# Minibinder mutations against nucleoside 2-deoxyribosyltransferase

The target is nucleoside 2-deoxyribosyltransferase.

Target sequence: MMCCFNTLSTYITMYKEKIKIYLSARISKDAQTYNKKVCSQLESPIEVFLPQEHNPWNINHKKMPKKIVDMDIQAMKESDMCLLLPDYGRDCAYEIGWYSNSQKPIVVFIEAQTEWLRDWMVKGGVNYIITNNKETYWILKEDPILSHKKILHIQNIQDLNTIIKKIYVQNKKLFS

Starting binder: MEIDVDSLTNAQLTALIRFPEVLRRAREIKGERATPEELQAAIRRFLERAVAGESEESLLEPFR

The two are predicted to dock like this:
Amino acid sequence: MMCCFNTLSTYITMYKEKIKIYLSARISKDAQTYNKKVCSQLESPIEVFLPQEHNPWNINHKKMPKKIVDMDIQAMKESDMCLLLPDYGRDCAYEIGWYSNSQKPIVVFIEAQTEWLRDWMVKGGVNYIITNNKETYWILKEDPILSHKKILHIQNIQDLNTIIKKIYVQNKKLFS
Amino acid sequence: MEIDVDSLTNAQLTALIRFPEVLRRAREIKGERATPEELQAAIRRFLERAVAGESEESLLEPFR
């Protein structure tokens, strides 16, 4: 017998929205630790798909590469937003190309990583760039491509949670 | 109808994201004759009640 505390409360829970984010980032051992640190700042209702958690080095990748690719593509399709963490690998560049045609926002978070700024097609495709570093902020504002994008400065990495929620609300045009 | 997203707190943003049905119902209840300002006021009142800690059942009662 199913215990139904409250039909209205059950209904609301079933229809509560979540922000589904696909993380586009390198998955090397050192990058995995950094990726977790960044994503740990993001709070409910944000849910993050971290490819590193579903493409473990502990599993025999030679036997399952298609399943891993299919899982990542499905997560991209289900996502509302891509979060890109430079510096990235070739798979991330493909993912940004996919998103740039998808109508879904690409949000970059960067502290001091500036090597990716030579990648013109990636810079052309991203929509928002968030940094917690004032020196990086001014470098981005002077960039010939990124100066035309939405560049946002936050004081602390903990503020990433609120600004991503603001971007989501603005991009969905919930009030128009 | 525009709400200044930059003025919203994290708690207000969270409530807004979790309960998109409030936006739809506010438009349904108010939309035939409501001005954009009236809709914004209804949404802001909802957000204030959510931040104040009202239960989900209480928050949604006016929109039934």
């Amino acid at each position: 017998m199913m215990c139904c505390f409250n039909t209205l409360s059950t209904y609301i829970t079933m229809y509560k929205e979540k922000i589904k984010i696909y993380l586009s980032a390198r998955i090397s051992k050192d990058a995995q630790t950094y990726n977790k640190k960044v994503c740990s700042q993001l709070e409910s209702p944000i849910e993050v798909f971290l490819p590193q958690e579903h493409n473990p080095w502990n599993i025999n990748h030679k036997k399952m590469p298609k399943k891993i690719v299919d899982m990542d593509i499905q997560a991209m399709k289900e996502s509302d937003m891509c979060l890109l963490l430079p510096d990235y690998g070739r798979d991330c560049a493909y993912e940004i190309g996919w998103y740039s045609n998808s109508q879904k926002p690409i949000v970059v978070f960067i502290e001091a990583q500036t090597e990716w700024l030579r990648d013109w097609m990636v810079k052309g495709g991203v929509n928002y760039i968030i940094t917690n570093n004032k020196e990086t902020y001014w470098i981005l504002k002077e960039d010939p491509i990124l100066s035309h994008k939405k560049i946002l400065h936050i004081q602390n990495i903990q503020d990433l949670n609120t600004i991503i929620k603001k971007i989501y609300v603005q991009n969905k045009k919930l009030f128009s | 109808m525009e709400i200044d997203v930059d003025s919203l707190t994290n708690a207000q943003l969270t409530a807004l994201i979790r309960f998109p049905e409030v936006l739809r119902r506010a438009r349904e209840i108010k939309g035939e004759r409501a001005t954009p300002e009236e809709l914004q006021a209804a949404i802001r009142r909802f957000l204030e009640r959510a931040v104040a800690g009202e239960s989900e059942e209480s928050l949604l009662e006016p929109f039934r």

All structures and outcomes here are model predictions, untested by experiment.

## Mutant 1: E2K/D6R/L13I/L16F

In the binder's opening loop, E2 has no steady partner and D6 hydrogen-bonds to target K166 and Q170. In helix 1, L13 packs against target K165, K166 and V169, and L16 against V169 and F175. Is this mutant beneficial, detrimental or neutral?

Result: Predicted detrimental, so the starting design stays. It cannot be placed reliably on the target. Arginine may repel target K166, or the reshaped hydrophobic side chains may fit poorly.

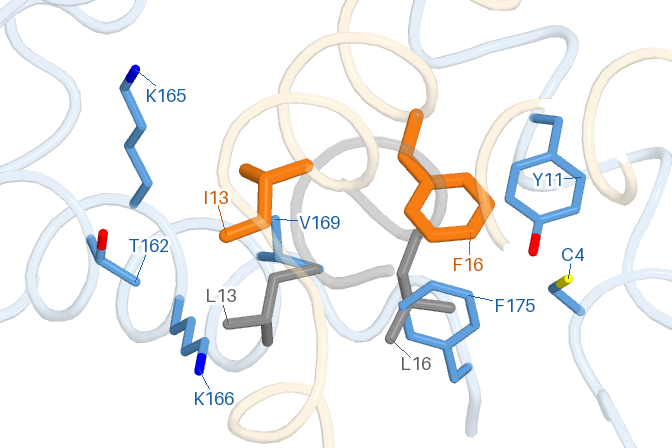
L13I and L16F near target K165, K166, V169 and F175, with old side chains gray, new ones orange and target residues blue. The close-ups each come from a single predicted structure, whose polar contacts are dashed; the text counts only contacts that most of the models share.

## Mutant 2: L16V/R18E/P20R/I43F

Binder L16 touches target V169 and F175, and I43, in helix 2, also meets F175. Binder R18 hydrogen-bonds to target S44 but lies near the like-charged K16, while P20 rests against target E17. Are these mutations favourable?

Result: Predicted favourable, and all are carried forward. Binder R20 forms a salt bridge with target E17, hydrogen-bonds to Y168 and the K18 backbone, and touches L174. Binder V16 also reaches target L174, and F43 stays on F175. Binder E18 packs against target K16, though binder E56 loses its salt bridge there. Better charge matching probably contributes.

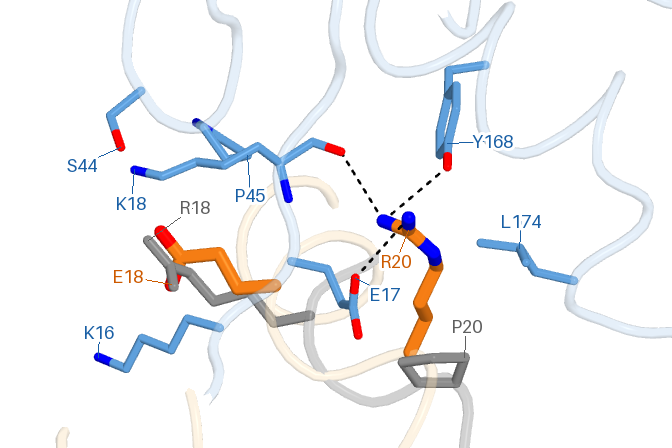
R18E and P20R near target K16, E17, K18 and Y168.

## Mutant 3: N10Q/T14S/I17D/L60T

Along helix 1, N10 hydrogen-bonds to target N161 and K165, T14 touches P45 and bonds to K165, and I17 nestles among I19, P45, K165, Y168 and V169. Binder L60, in helix 3, meets target L8 and I12. Is this mutant predicted to bind better than the best design so far?

Result: No, it is predicted to be much worse, with no dependable pose. Putting aspartate in a largely hydrophobic pocket is a likely cost, though the other mutations may contribute.

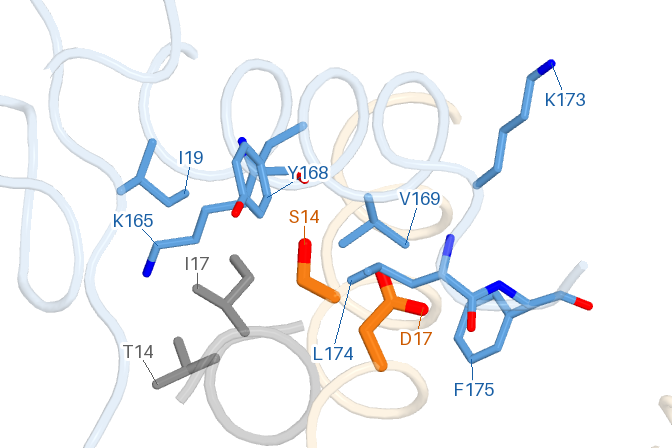
I17D and T14S laid onto the earlier pose, near target I19, K165, Y168 and V169.

## Mutant 4: N10D/A26G

Binder N10 hydrogen-bonds to target N161 and K165, while A26, further along helix 1, has no steady contact. Should this pair be avoided?

Result: No, predicted binding rises greatly, and both are kept. Binder D10 hydrogen-bonds to target T162 and forms a salt bridge with K165, while G26 remains unengaged. Binder D6 gains a salt bridge with target K166, and binder F63 reaches F175. Pairing acids with these lysines plausibly explains the gain, although N10D is not tested alone.

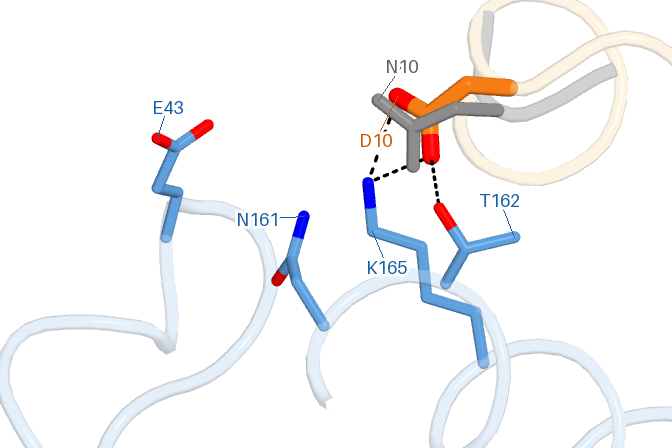
N10D near target E43, N161, T162 and K165.

## Mutant 5: E18L/F19M/R20K/L39V

Binder E18 packs against target K16 and P45, and F19 against M14 and K16. Binder R20 engages target E17, K18, Y168 and L174, while L39, in helix 2, touches F175. How does this mutant compare with the best design so far?

Result: It is predicted to bind far worse, and its placement is uncertain. Lysine keeps the charge but may not reproduce arginine's hydrogen bonds, and leucine removes an acid beside target K16.

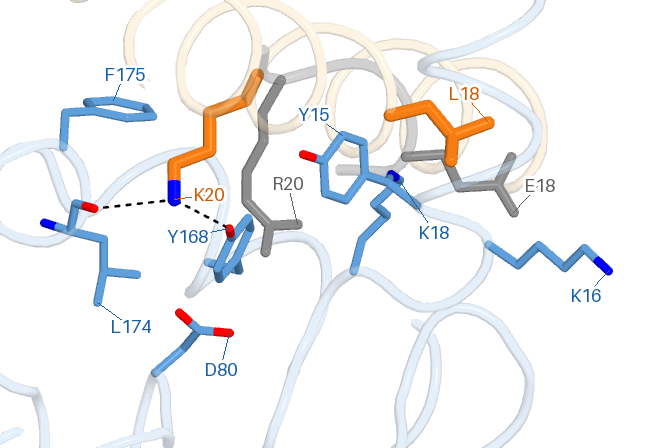
R20K and E18L near target K16, K18, Y168 and L174.

## Mutant 6: E21G/R24E

In helix 1, binder E21 only grazes target E17, and R24 has no steady partner. What effect on binding is expected?

Result: A large drop is expected. The pose shifts, and the backbone of binder G21 hydrogen-bonds to target E17, while E24 stays unengaged. Binder D6 loses its salt bridge to target K166, and M1 and I3 lose hydrophobic contacts. Glycine may loosen the helix.

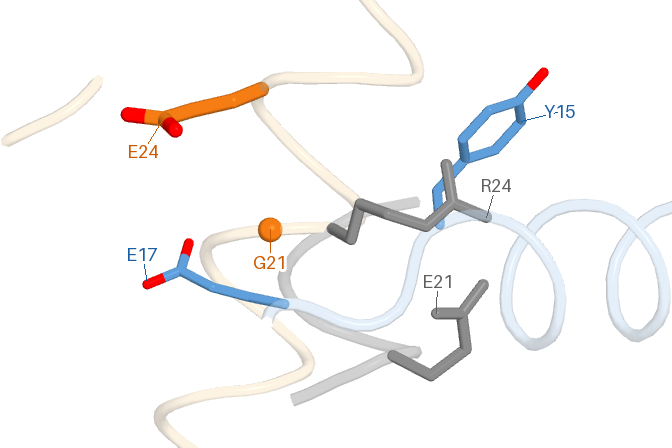
E21G and R24E near target Y15 and E17, with the old binder laid onto the new pose.

## Mutant 7: S7A/E32P

Neither binder S7, in the opening loop, nor E32, in helix 1, steadily touches the target. Is the pair beneficial, detrimental or neutral?

Result: Predicted strongly detrimental. Neither new residue makes contact. Binder I3 leaves target V169, and D10 gains a bond to N161 but approaches the like-charged E43. These changes hardly explain so large a loss; proline may disturb the helix.

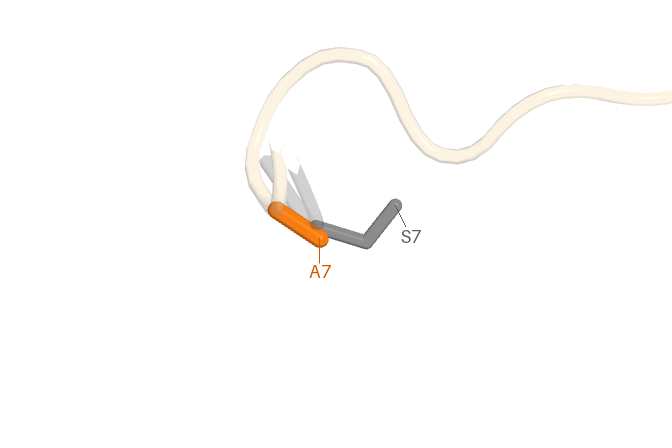
S7A, with no target residue close enough to draw.

## Mutant 8: E21G/E54D

Binder E21 brushes target E17, and loop residue E54 brushes target M14. Is this pair favourable or unfavourable?

Result: Predicted highly unfavourable. Binder G21 skims target Y15 and E17, D54 has no steady contact, and the pose shifts, taking binder M1 and I3 off target F175. Both E21G mutants shift and fare badly, which suggests, without proving, that glycine is the problem.

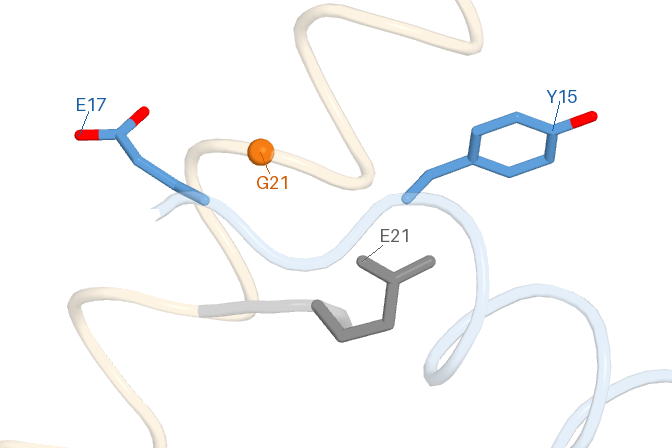
E21G near target Y15 and E17, with the old binder laid onto the new pose.

## Mutant 9: R24E/L39M

Binder R24 has no regular partner, while L39 rests on target F175. Is this mutant the better binder in the prediction?

Result: No, it is predicted to be far worse. Binder E24 just reaches target L174, and M39 loses F175. Binder I3 and V5 also leave target V169. Thinner hydrophobic packing may be responsible, but R24E appears in another poor mutant too.

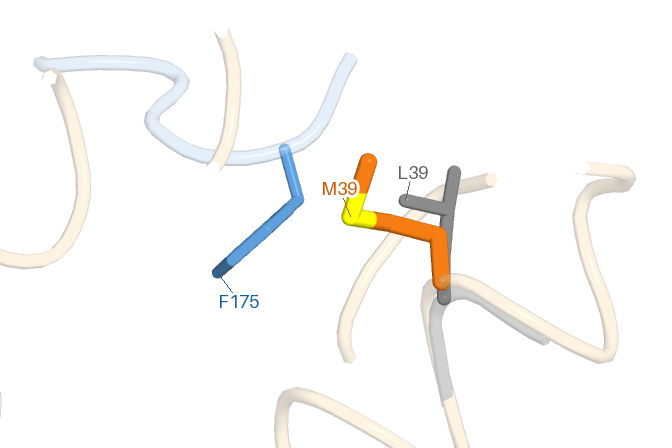
L39M beside target F175.

## Mutant 10: I17S/F19Q

Binder I17 fills the space between target I19, P45, K165 and V169, while F19 lies against M14 and K16. Should these mutations be avoided?

Result: Yes, predicted binding falls sharply, and no reliable pose emerges. Serine is probably too small and polar to fill isoleucine's pocket, though F19Q could share the blame.

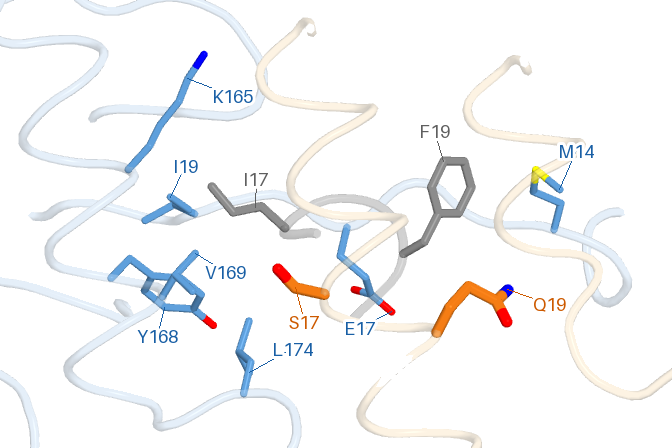
I17S and F19Q laid onto the earlier pose, near target M14, I19, K165 and V169.

## Mutant 11: F19N/K30Y

Binder F19 packs against target M14 and K16, while K30, late in helix 1, has no steady contact. How does this mutant compare with the best design so far?

Result: It is predicted to bind better, and both mutations are kept. Neither new residue steadily touches the target. Binder D6 exchanges its salt bridge for hydrogen bonds to target K166 and Q170, and D10 bonds to N161. The contacts do not clearly explain the gain, but the ring at binder position 19 appears dispensable.

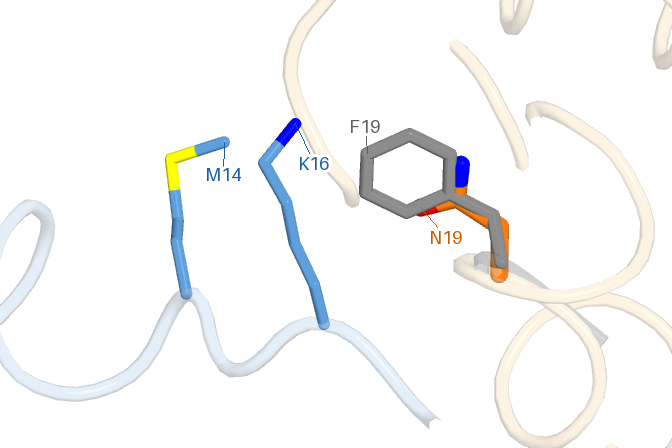
F19N near target M14 and K16.

## Mutant 12: V16L/R20P

Binder V16 touches target F175, and R20 engages E17, K18, Y168 and L174. What is the expected effect of restoring the starting residues here?

Result: Binding is expected to diminish greatly, and the pose becomes uncertain. Proline cannot supply arginine's hydrogen bonds, a likely cause. The result agrees with mutant 2 but does not separate these positions.

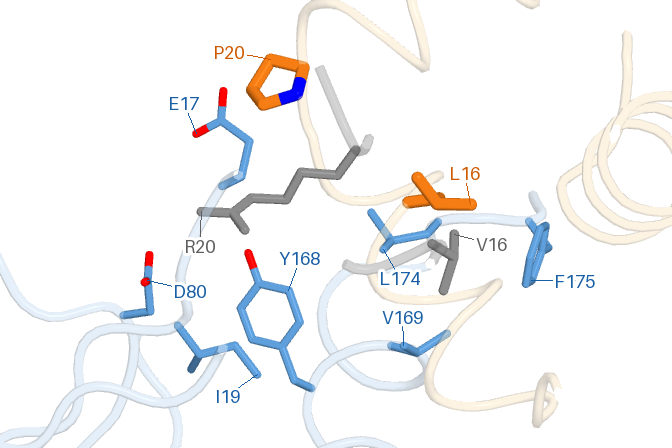
R20P and V16L laid onto the earlier pose, near target E17, Y168, L174 and F175.

## Mutant 13: I17T/E18R

Binder I17 sits among target I19, P45, K165, Y168 and V169. Binder E18 packs against target K16 and P45 and shares a backbone hydrogen bond with E17. Is the pair beneficial, detrimental or neutral?

Result: Predicted detrimental. Binder T17 loses target K165 and V169. Binder R18 bonds to target S44 but gives up K16 and E17. Threonine keeps isoleucine's branching yet probably underfills the pocket, and arginine may suit the neighbouring lysine poorly.

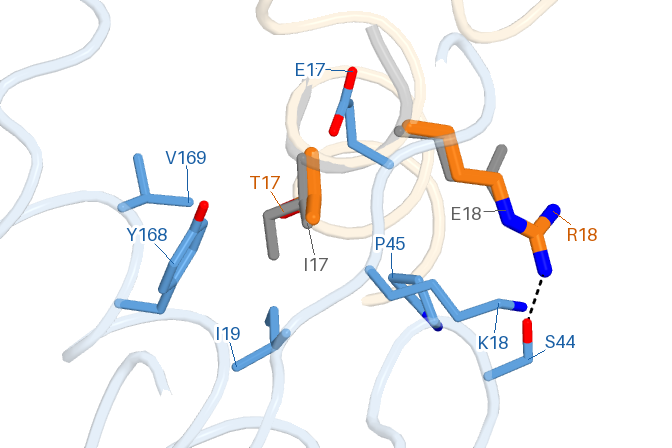
I17T and E18R near target I19, S44, P45, Y168 and V169.

## Mutant 14: L23S/E54V

Binder L23, in helix 1, packs against target L174 and F175, while E54 now has no steady partner. Are these mutations favourable?

Result: They are predicted to be very unfavourable. Binder S23 loses contact, and V54 only skims target M14. Binder M1, V5 and L8 reach target F175, but binder R27 and Q40 lose bonds to the backbone in that loop. Leucine probably helps hold the loop in place.

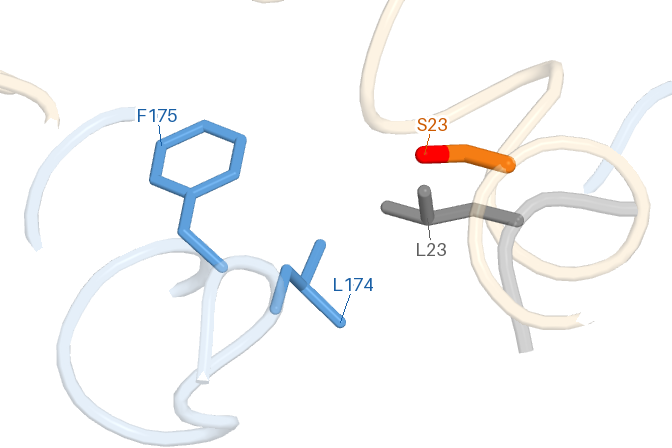
L23S near target L174 and F175.

## Mutant 15: I3V/V5I/I17R/E21D

In the opening loop, I3 touches target F175, and V5 touches K166, V169 and Q170. Binder I17 occupies its pocket, and E21 rests against target E17. Is this mutant predicted to beat the best design so far?

Result: No, it is predicted to be much worse and has no trustworthy pose. A long, charged arginine probably fits poorly in the hydrophobic pocket beside target K165, though no mutation is isolated.

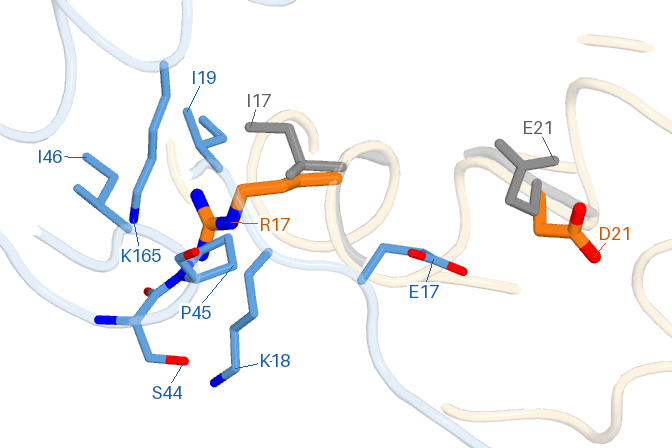
I17R and E21D laid onto the earlier pose, near target E17, I19, P45 and K165.

## Mutant 16: D6N/L8W/D10Q/E18Q

Binder D6 bonds to target K166 and Q170, and loop residue L8 grazes K166 and F175. Binder D10 bonds to target N161 and T162 and pairs with K165, while E18 meets K16, E17 and P45. Should this set be avoided?

Result: Yes, predicted binding drops steeply. Binder N6 keeps only target K166, Q10 only T162, and Q18 only P45. Binder W8 reaches target V169, while L13 loses it. Neutralising acids beside lysines probably hurts, and tryptophan may crowd its neighbours.

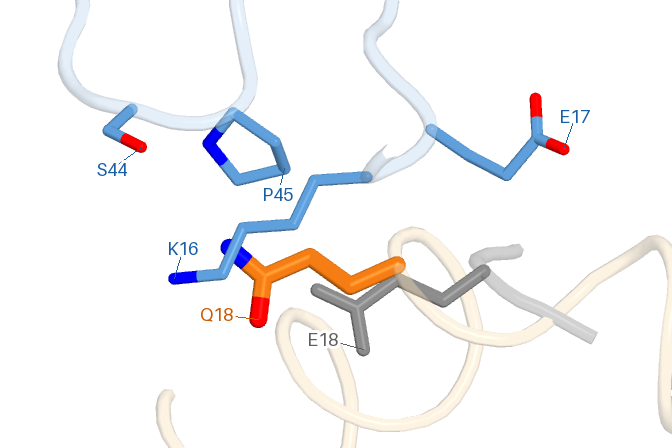
E18Q near target K16, E17, S44 and P45.

## What this target wants from a binder

The best design overall is mutant 11, predicted to bind far better than the start, with a confidently modelled interface. It carries N10D/L16V/R18E/F19N/P20R/A26G/K30Y/I43F.

Final binder: MEIDVDSLTDAQLTAVIENREVLRRGREIYGERATPEELQAAFRRFLERAVAGESEESLLEPFR

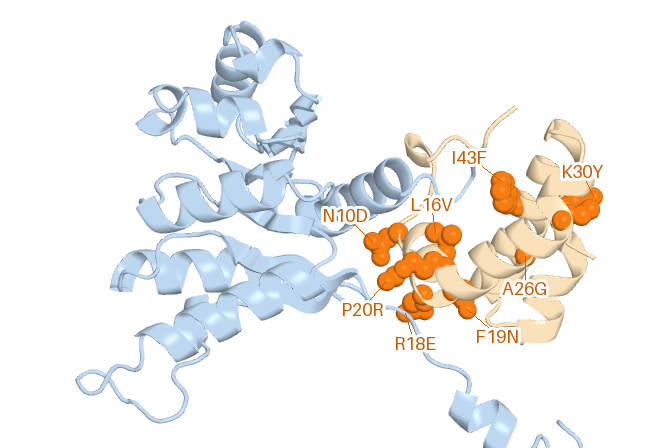
The final complex, with the target pale blue, the binder pale orange and side chains that differ from the start as orange spheres.

The predictions favour a hydrophobic centre on binder helix 1. I17 fills the pocket around target I19, P45, Y168 and V169, and L13 also covers V169. Binder I3, V16, L23 and F43 surround target F175.

Around that centre, they favour aspartate at binder position 10 for target K165, aspartate at 6 near K166 and Q170, and glutamate at 18 beside K16. Arginine at binder position 20 reaches target Y168 and the K18 backbone.

They disfavour polar or charged residues at binder position 17, serine at 23, and loss of R20 or those acids. E21G, R24E and E32P also appear only in poor mutants, despite little direct contact. Because every mutant combines mutations, each single-position preference remains an inference.